Target, Peptidase P60 from Hyphomicrobiales (possibly one domain of it): MTHHQSEKIGVPQIIEEAMSWQGTPYKHQASCKGAGCDCLGLIRGVYRCFWAEPELPPSYSPDWADAGGEETFANAANRYLQPIEIEHLQAGNVMLFRYRANHPAKHAGILINADRFLHAQHGSGVVLVSLNDWWRRHIAYAFSFPLSLR
Starting binder, a 65-residue minibinder: NKELYKITLELFDEALEKAKSDEEREDIVSFKEFFIYDIPPDGGEGTEKIYKEIIETLEKILKRQ

This is the structural model for those sequences.
Amino acid sequence: MTHHQSEKIGVPQIIEEAMSWQGTPYKHQASCKGAGCDCLGLIRGVYRCFWAEPELPPSYSPDWADAGGEETFANAANRYLQPIEIEHLQAGNVMLFRYRANHPAKHAGILINADRFLHAQHGSGVVLVSLNDWWRRHIAYAFSFPLSLR
Amino acid sequence: NKELYKITLELFDEALEKAKSDEEREDIVSFKEFFIYDIPPDGGEGTEKIYKEIIETLEKILKRQ
Repeated sequence: MTHHQSEKIGVPQIIEEAMSWQGTPYKHQASCKGAGCDCLGLIRGVYRCFWAEPELPPSYSPDWADAGGEETFANAANRYLQPIEIEHLQAGNVMLFRYRANHPAKHAGILINADRFLHAQHGSGVVLVSLNDWWRRHIAYAFSFPLSLR
Repeated sequence: NKELYKITLELFDEALEKAKSDEEREDIVSFKEFFIYDIPPDGGEGTEKIYKEIIETLEKILKRQ
């Protein structure tokens, strides 16, 4: 066994792993560091590094604009992560975003620090961006990785 | 969808040009990046609907500027 590092999973380990995905190209429903992932695939990849994945989530549409669609992203996040109040967001937490109340949340990112988050953008891949007022007011759900389950 | 996309980009550029503060400009930049990178272009009827919603929002922003 190499060290106690795998038994002490905290926020720094989550952030270090998440940042190692930076530059991964976008690919729908993929979760392969360096080769391709979508926004849920980024979260799944970080999760898989430290925890055994639950059974595979159902297929989901790439259509972010599908008004009235099912909350497939929030449902998937609930299988992997622990819901938290948005007011309690901290570094290492996951955010889901929606454009308006009548849209499902179809975008996800990992909060790296108070000002920046990491997400997989269509066309750009995994990038680090500012969590400015626009992004903050579009947060629909917040989640924590299950650190207490180790 | 291409015509609405082009109109939307023109409205974003106008709103950025007329922004009254760095904070407003940064807000509009984030909104434009969402439009470009986070709405897949092949979304069908849903994409057209959200483009129209975004156009409405930009028109309101331009009116307030």

P60-family peptidases typically cut peptides of the bacterial cell wall. The site on this target is rich in aromatic and basic residues: Tyr99, Trp134 and Trp135, with Trp64 at the edge, lie among Arg100, His103, His107, His122 and Arg137, while Asp133 adds a negative charge. The starting binder covers it with two helices and the loop between them. On helix 2, binder Asp27 forms a salt bridge with target Arg137 and packs against Trp134, Ser30 hydrogen-bonds to Asn132, and Phe31 and Phe34 rest on Tyr99 and Trp134. Further along, binder Tyr37 and Asp38 reach Gln121 and His107. On helix 3, binder Ile50 and Ile54 pack on Tyr99, Glu53 engages Arg100 and His103, and Thr57 hydrogen-bonds to Tyr99 and Arg100. Everything here, structures and changes in binding alike, is computed; none of it has been measured.

For this binder, p.Glu23Asp + p.Asp27Ala + p.Phe31Tyr is predicted to hinder binding severely. All three positions are on helix 2. In the starting design, Glu23 sits near target Asp133, a like-charge pairing that aspartate would keep; Asp27 pairs with Arg137, and Phe31 packs on Tyr99 and Trp134. The variant has no reliable modelled pose, so its new contacts are unknown. Alanine cannot carry the charge that pairs with Arg137, which may contribute, but the three edits cannot be separated. The starting design remains the current lead.

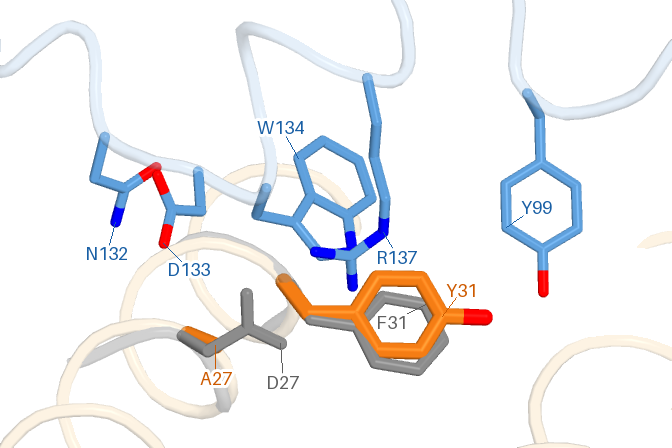
Close-up of p.Asp27Ala and p.Phe31Tyr laid onto the earlier design's pose, near target Tyr99, Asn132, Asp133, Trp134 and Arg137; the old side chains are gray, the new ones orange and the target's residues blue. Here and below, any dashes link polar atoms that lie close in one sampled model; the discussion ignores those that don't recur across predictions.

The p.Asp38Asn variant's affinity probably sinks below that of the current lead. Binder Asp38, at the end of helix 2, packs on target His107. Asparagine is similar in size but uncharged, so the lost negative charge may matter beside a histidine. The variant's own contacts cannot be read with confidence, and the lead is unchanged.

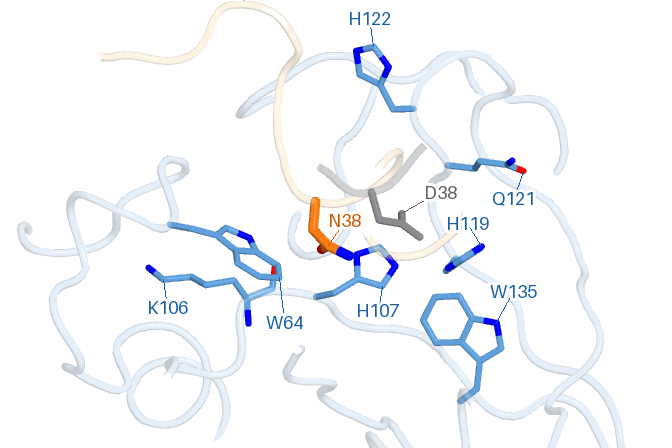
Close-up of p.Asp38Asn with target Trp64, Lys106, His107, His119, Gln121, His122 and Trp135.

Affinity annotation (p.Ser30Glu): a large predicted decline from the current lead. Mid-helix 2, binder Ser30 hydrogen-bonds to target Asn132 and packs on Trp134. Glutamate is larger and charged, probably a poor match for the face of a tryptophan. No trustworthy pose shows where it goes, and the lead stands.

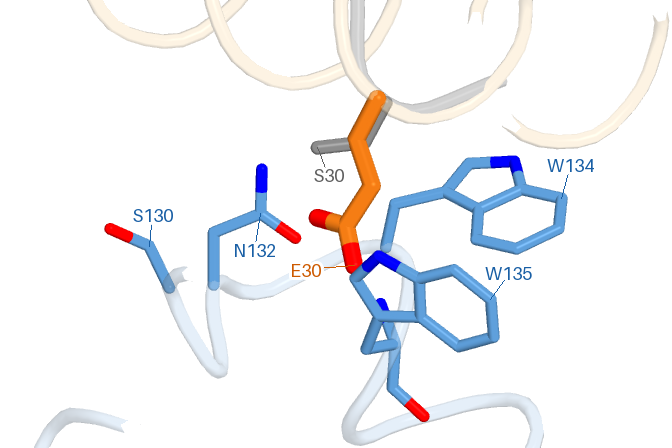
Close-up of p.Ser30Glu laid onto the earlier design's pose, with target Ser130, Asn132, Trp134 and Trp135.

Variant p.Glu26Asp + p.Ile39Gln + p.Glu53Ser, modelled against the target: a predicted loss in affinity. Binder Glu26 on helix 2 only grazes Asn132, and Ile39 in the loop has no lasting contact. Glu53 on helix 3 does far more: its backbone hydrogen-bonds to target Arg100, and its side chain packs there and hydrogen-bonds to His103. Serine is shorter and uncharged, so losing that reach is a plausible cause, though the pose is uncertain and the edits came together. The lead does not change.

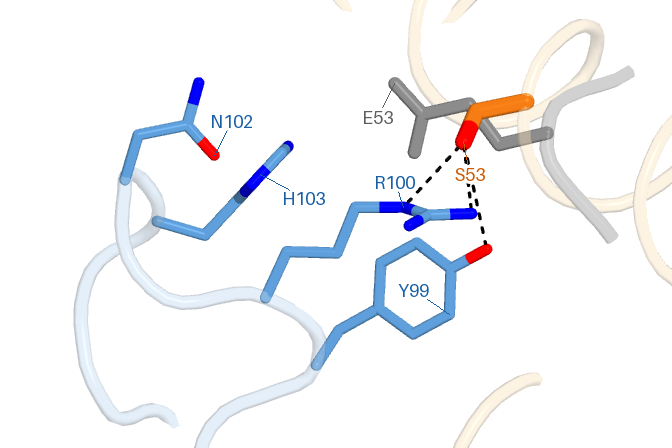
Close-up of p.Glu53Ser with target Tyr99, Arg100, Asn102 and His103.

Our calculations indicated that p.Asp38Gly disfavored complex formation with the target. This edit returns to the end of helix 2, where Asp38 packs on target His107. Glycine has no side chain to make that contact, and its flexibility may also loosen the helix end. The resulting interface is not confidently modelled, and the edit is not kept.

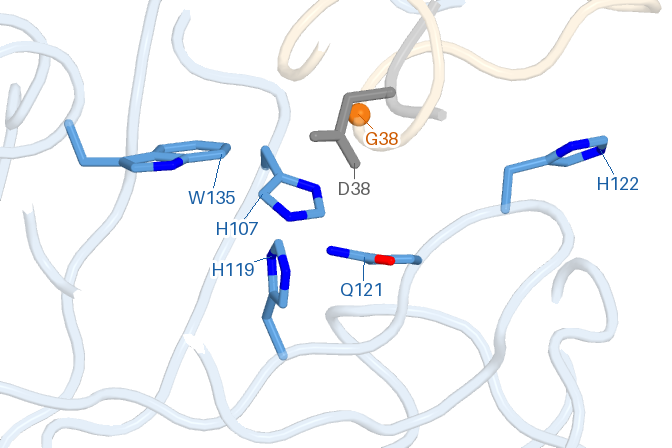
Close-up of p.Asp38Gly with target His107, His119, Gln121, His122 and Trp135.

In comparison to the current lead, the binder carrying p.Asp38Val shows a predicted gain in affinity for the target. Aspartate touches only His107 here; valine packs on both His107 and Trp64. A nonpolar side chain probably suits the tryptophan better than a charged one. Val38 is carried forward, and this variant becomes the current lead.

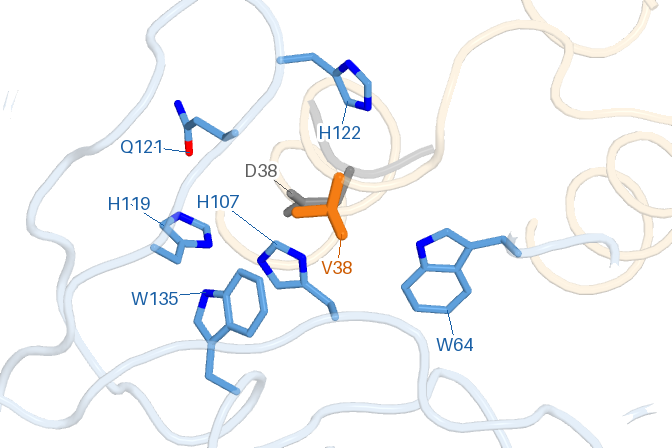
Close-up of p.Asp38Val with target Trp64, His107, His119, Gln121, His122 and Trp135.

For this binder, p.Asp27Ala + p.Phe34Met + p.Tyr37Val is predicted to hinder binding. All three edits are on helix 2. Ala27 still packs on target Trp134 but loses the salt bridge with Arg137. Met34 replaces an aromatic ring that packs on Trp64, Tyr99, Trp134 and Trp135; it drops Trp64 but picks up Phe97, Arg98 and His138. Val37 keeps Gln121 and gains His107, yet loses the backbone pairing with His122. Backbone hydrogen bonds from binder Glu26 to Asn132 and from Glu53 to Arg100 disappear as well. The lost charge pair and hydrogen bonds may outweigh the added packing, with no single edit to blame. The lead holds.

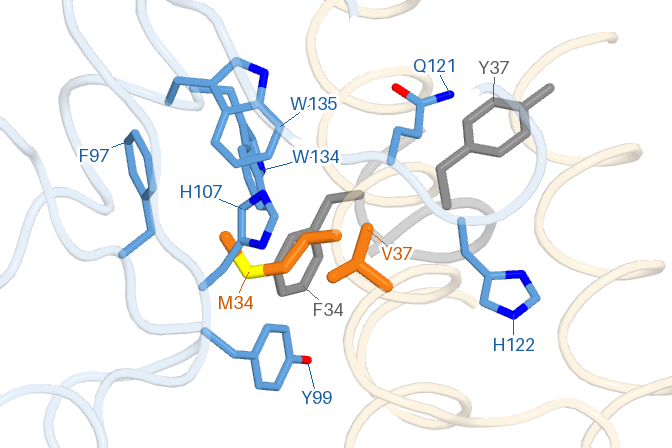
Close-up of p.Phe34Met and p.Tyr37Val with target Phe97, Tyr99, His107, Gln121, His122, Trp134 and Trp135.

The p.Glu23Met + p.Ser30Phe + p.Glu53Thr variant's affinity probably sinks far below that of the current lead. Binder Glu23 has no lasting contact in this lead. Ser30 hydrogen-bonds to target Asn132 and packs on Trp134, while Glu53 holds Arg100 and His103. Phenylalanine is much bulkier than serine, and threonine lacks glutamate's charge and length; either could contribute, but the pose is unreliable and the effects are merged. Nothing is carried forward.

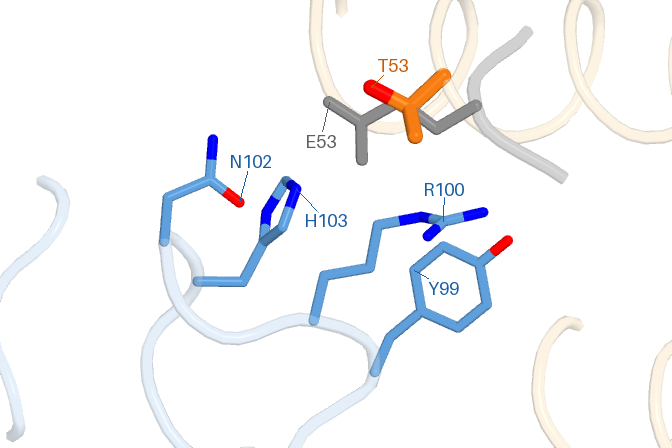
Close-up of p.Glu53Thr with target Tyr99, Arg100, Asn102 and His103.

Affinity annotation (p.Glu53Asp): a predicted decline from the current lead. This edit changes Glu53 alone and keeps its charge. Aspartate, one carbon shorter, makes only marginal contact with target Tyr99, Arg100 and His103, where glutamate packs on Arg100 and hydrogen-bonds to His103. New packing by binder Pro41 on His122 and Lys49 on Ala65 does not appear to compensate. Length as well as charge therefore seems to matter here, and Glu53 stays.

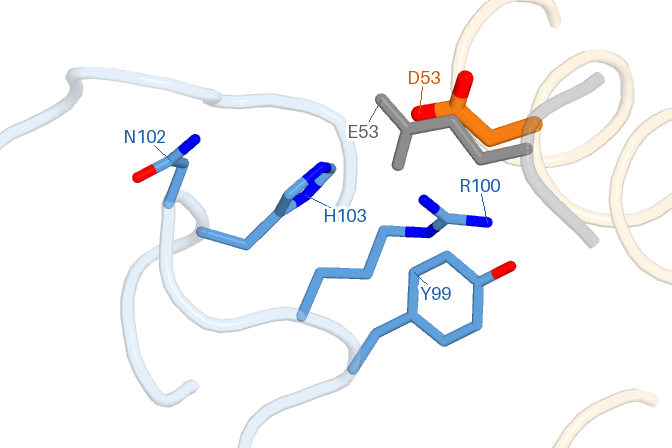
Close-up of p.Glu53Asp with target Tyr99, Arg100, Asn102 and His103.

Variant p.Ile50His + p.Glu53Leu + p.Ile54Lys, modelled against the target: a large predicted loss in affinity. These edits rework helix 3, where binder Ile50 packs on Tyr99 and His103, Ile54 packs on Tyr99, and Glu53 engages Arg100 and His103. Together they put polar or charged groups where the greasy contacts were and remove the acid beside Arg100, a plausible reason for the drop. The new pose is not dependable, the shares cannot be divided, and the lead stays put.

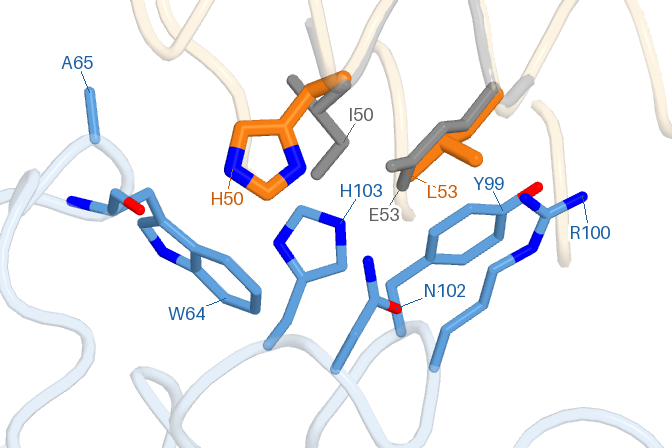
Close-up of p.Ile50His and p.Glu53Leu laid onto the earlier design's pose, with target Trp64, Ala65, Tyr99, Arg100, Asn102 and His103.

Our calculations indicated that p.Ser30Ala favored complex formation with the target. On helix 2, Ala30 keeps the packing on target Trp134 but gives up serine's hydrogen bond to Asn132, while binder Pro41 gains packing on His122. A small nonpolar side chain may simply suit the tryptophan, although the contacts do not fully explain why losing a hydrogen bond should help. Ala30 joins Val38 in the new current lead.

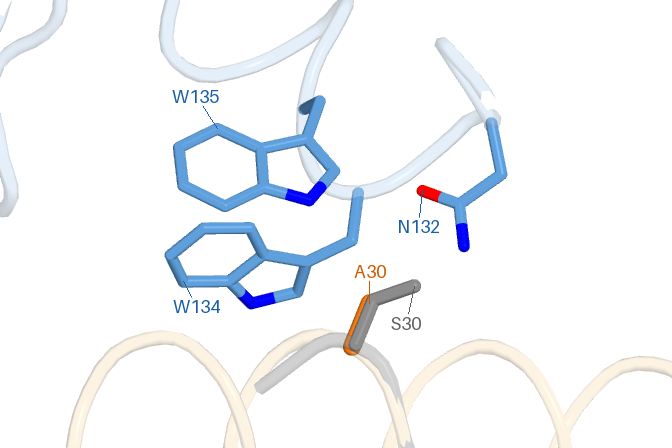
Close-up of p.Ser30Ala with target Asn132, Trp134 and Trp135.

In comparison to the current lead, the binder carrying p.Ala30Leu + p.Phe34Ala + p.Tyr37Phe shows a large predicted loss of affinity for the target. The binder settles in a different pose. Leu30 leaves Trp134 for Val127 and Val129, with a backbone hydrogen bond to Gln121; Ala34 retains only Trp135 from a set that included Tyr99 and Trp134; Phe37 packs on His122 but loses Gln121. Removing the large ring at position 34 probably costs much of the aromatic packing, though the shift blurs each edit's part. The lead is kept.

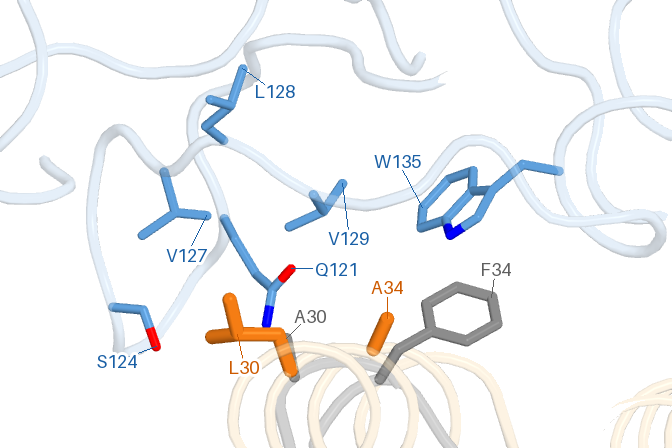
Close-up of p.Ala30Leu and p.Phe34Ala, with the old binder laid onto the new pose, and target Gln121, Ser124, Val127, Leu128, Val129 and Trp135.

For this binder, p.Gly46Phe is predicted to be binding-neutral. Gly46 lies in the loop before helix 3 and has no lasting contact with the target. Phenylalanine packs on target Trp64, His103 and Pro104, yet no gain is predicted. The contacts do not say why; a cost in stiffening a flexible glycine is one possibility. Gly46 remains in the lead.

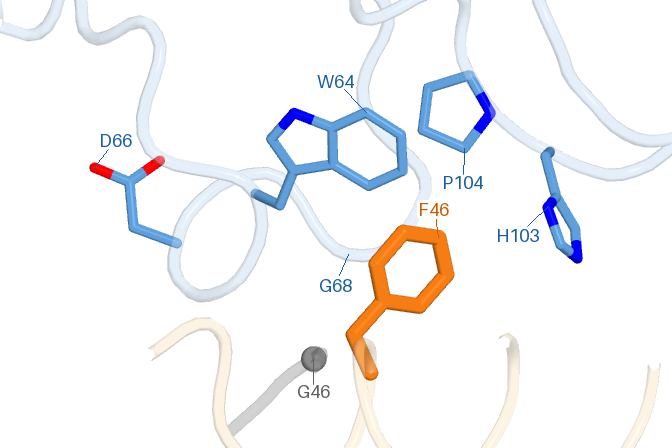
Close-up of p.Gly46Phe with target Trp64, Asp66, Gly68, His103 and Pro104.

The p.Phe31Met + p.Glu53Lys + p.Glu56Asp variant's affinity probably sinks far below that of the current lead. Binder Phe31 packs on target Tyr99 and Trp134, Glu53 holds Arg100 and His103, and Glu56, also on helix 3, forms a salt bridge with Arg100. Lys53 would place a positive charge near Arg100, where repulsion is likely. That is only part of a triple edit with no reliable pose, and the lead is unaltered.

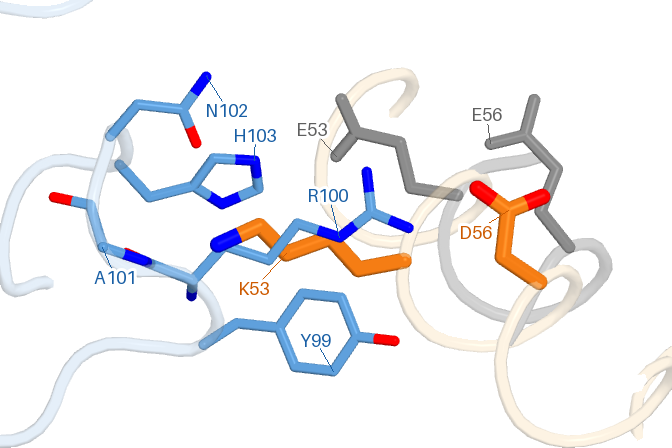
Close-up of p.Glu53Lys and p.Glu56Asp laid onto the earlier design's pose, with target Tyr99, Arg100, Ala101, Asn102 and His103.

Affinity annotation (p.Ile54Met): a predicted decline from the current lead. On helix 3, Met54 still packs on target Tyr99, as isoleucine does. Elsewhere, binder Ile50 loses His103, Glu23 comes close to the like-charged Asp133, and Ile39 gains Trp64. Methionine's greater flexibility may make the packing less favorable, but the contact at position 54 itself does not account for the drop. Ile54 is retained.

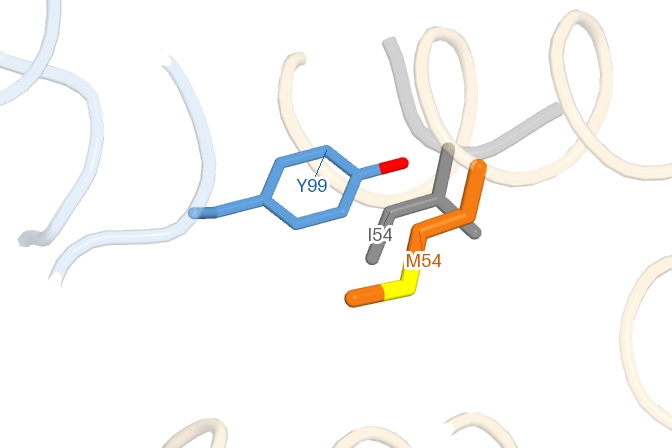
Close-up of p.Ile54Met with target Tyr99.

Variant p.Thr47His, modelled against the target: a large predicted loss in affinity. Thr47, at the start of helix 3, has no lasting target contact, whereas His47 packs on Asp63. Meanwhile binder Tyr37 loses its backbone pairing with His122, though it gains His107; Val38 loses His107, and the backbone of Glu53 loses Arg100. The bulkier histidine may disturb how the binder sits, costing more than its one new contact returns. Thr47 stays in the lead.

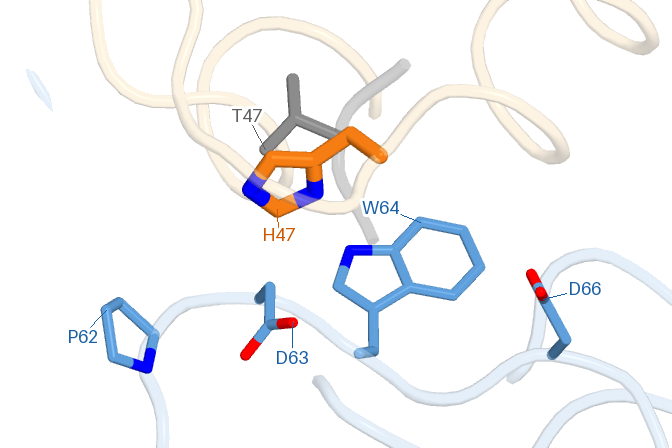
Close-up of p.Thr47His with target Pro62, Asp63, Trp64 and Asp66.

Our calculations indicated that p.Asp27Asn + p.Tyr37Asn + p.Pro40Arg favored complex formation with the target. Asn27 gives up the salt bridge with Arg137 but hydrogen-bonds to the backbone of Trp134 while still packing on it. Asn37 replaces a tyrosine that packs on Gln121 with a side chain that hydrogen-bonds to His107, Gln121 and the backbone of His122. In the loop, Arg40 hydrogen-bonds to His122, which proline only brushed. Losses include Val38's packing on His107 and Glu53's backbone bond to Arg100. The added polar contacts plausibly explain the gain, but credit belongs to the set. All three edits enter the new current lead.

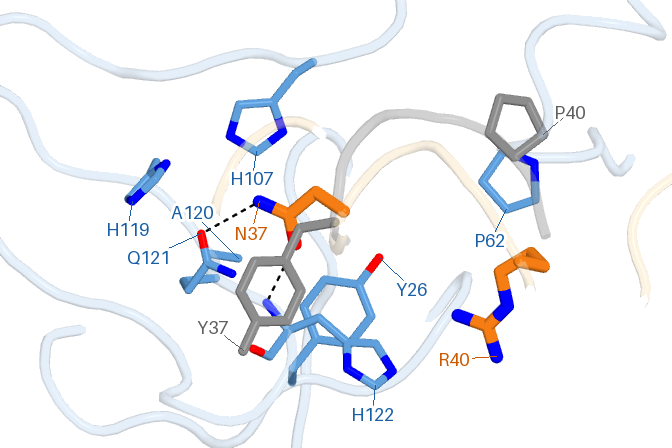
Close-up of p.Tyr37Asn and p.Pro40Arg, with the old binder laid onto the new pose, and target Tyr26, Pro62, His107, His119, Ala120, Gln121 and His122.

In comparison to the current lead, the binder carrying p.Ile36Leu shows no predicted change in affinity for the target. Late in helix 2, Ile36 packs on target His122; Leu36 makes only glancing contact with His122 and Gln121. Binder Val38 gains a backbone pairing with Trp64, while Ile50 loses His103. The two side chains are alike in size and greasiness, which fits a neutral result. Ile36 remains.

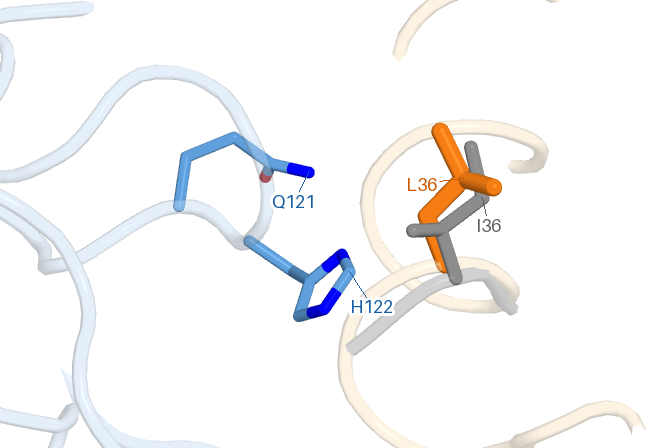
Close-up of p.Ile36Leu with target Gln121 and His122.

For this binder, p.Glu33Asn + p.Phe34Tyr + p.Ile39Met is predicted to help binding. Asn33 keeps the backbone hydrogen bond and packing that Glu33 has with target Gln121. Tyr34 preserves phenylalanine's packing on Phe97, Arg98, Tyr99, His107, Trp134 and Trp135, and its side chain adds a hydrogen bond to the backbone of Tyr99. Met39 loses Ile39's contact with Trp64, while binder Arg40 gains a hydrogen bond to His28. Keeping the ring while adding a polar group is a likely contributor, but the three edits are not separated. All are carried into the lead.

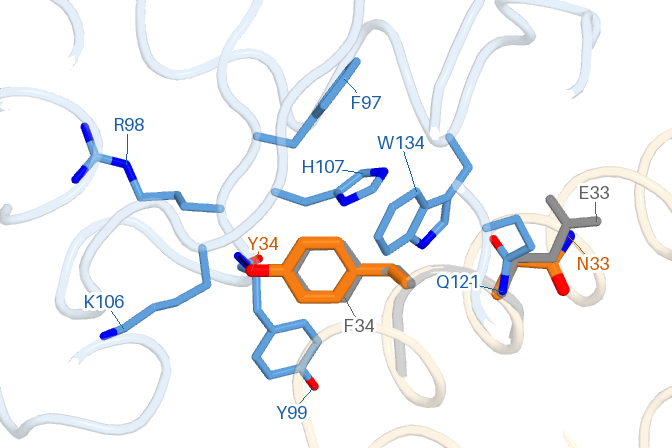
Close-up of p.Phe34Tyr and p.Glu33Asn with target Phe97, Arg98, Tyr99, Lys106, His107, Gln121 and Trp134.

This last variant is the overall best, with a large predicted improvement over the starting design and a confidently modelled interface. It carries p.Asp27Asn + p.Ser30Ala + p.Glu33Asn + p.Phe34Tyr + p.Tyr37Asn + p.Asp38Val + p.Ile39Met + p.Pro40Arg. In its final pose, Arg40 also forms a salt bridge with target Asp66, and Val38 packs on Lys106.

Best design: NKELYKITLELFDEALEKAKSDEERENIVAFKNYFINVMRPDGGEGTEKIYKEIIETLEKILKRQ

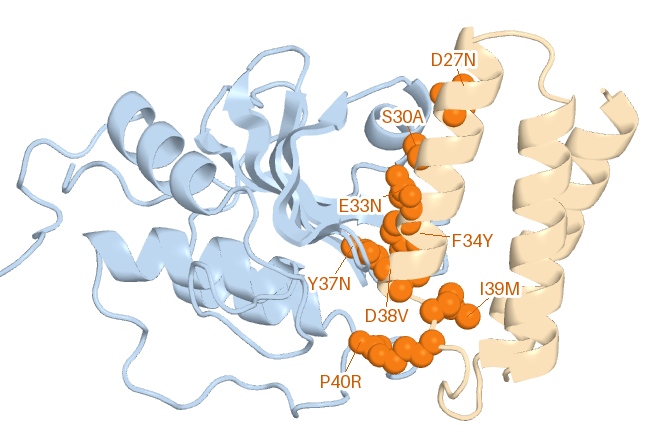
The whole final complex, with the target pale blue, the binder pale orange and the side chains that differ from the start shown as orange spheres.

Taken together, the predictions favor a binder that lays helix 2 across the target's aromatic patch and uses helix 3 to hold Tyr99, Arg100 and His103. Position 30 wants something small and nonpolar against Trp134: alanine does better than serine, glutamate alone is strongly unfavorable, and leucine and phenylalanine appear only in losing combinations. Position 34 seems to want a large aromatic ring, with tyrosine in a favorable set and methionine and alanine in unfavorable ones. Phenylalanine at position 31 is best left alone on present evidence, since tyrosine and methionine occur only in poor combinations.

At position 38, valine is preferred to aspartate, while asparagine and glycine are worse than aspartate. Asparagine at positions 27 and 37 and arginine at 40 offer polar contacts that suit this site, though their benefit is known only as a group. On helix 3, Glu53 is the clearest residue to preserve: even aspartate weakens predicted binding, and serine, threonine, leucine and lysine all fall in losing sets. Ile54 should stay, as methionine alone is worse, and Ile50 is probably best kept nonpolar. Histidine at position 47 is to be avoided, whereas phenylalanine at 46 and leucine at 36 are tolerated without benefit. The broader lesson is that a new contact helps only if the rest of the interface survives it.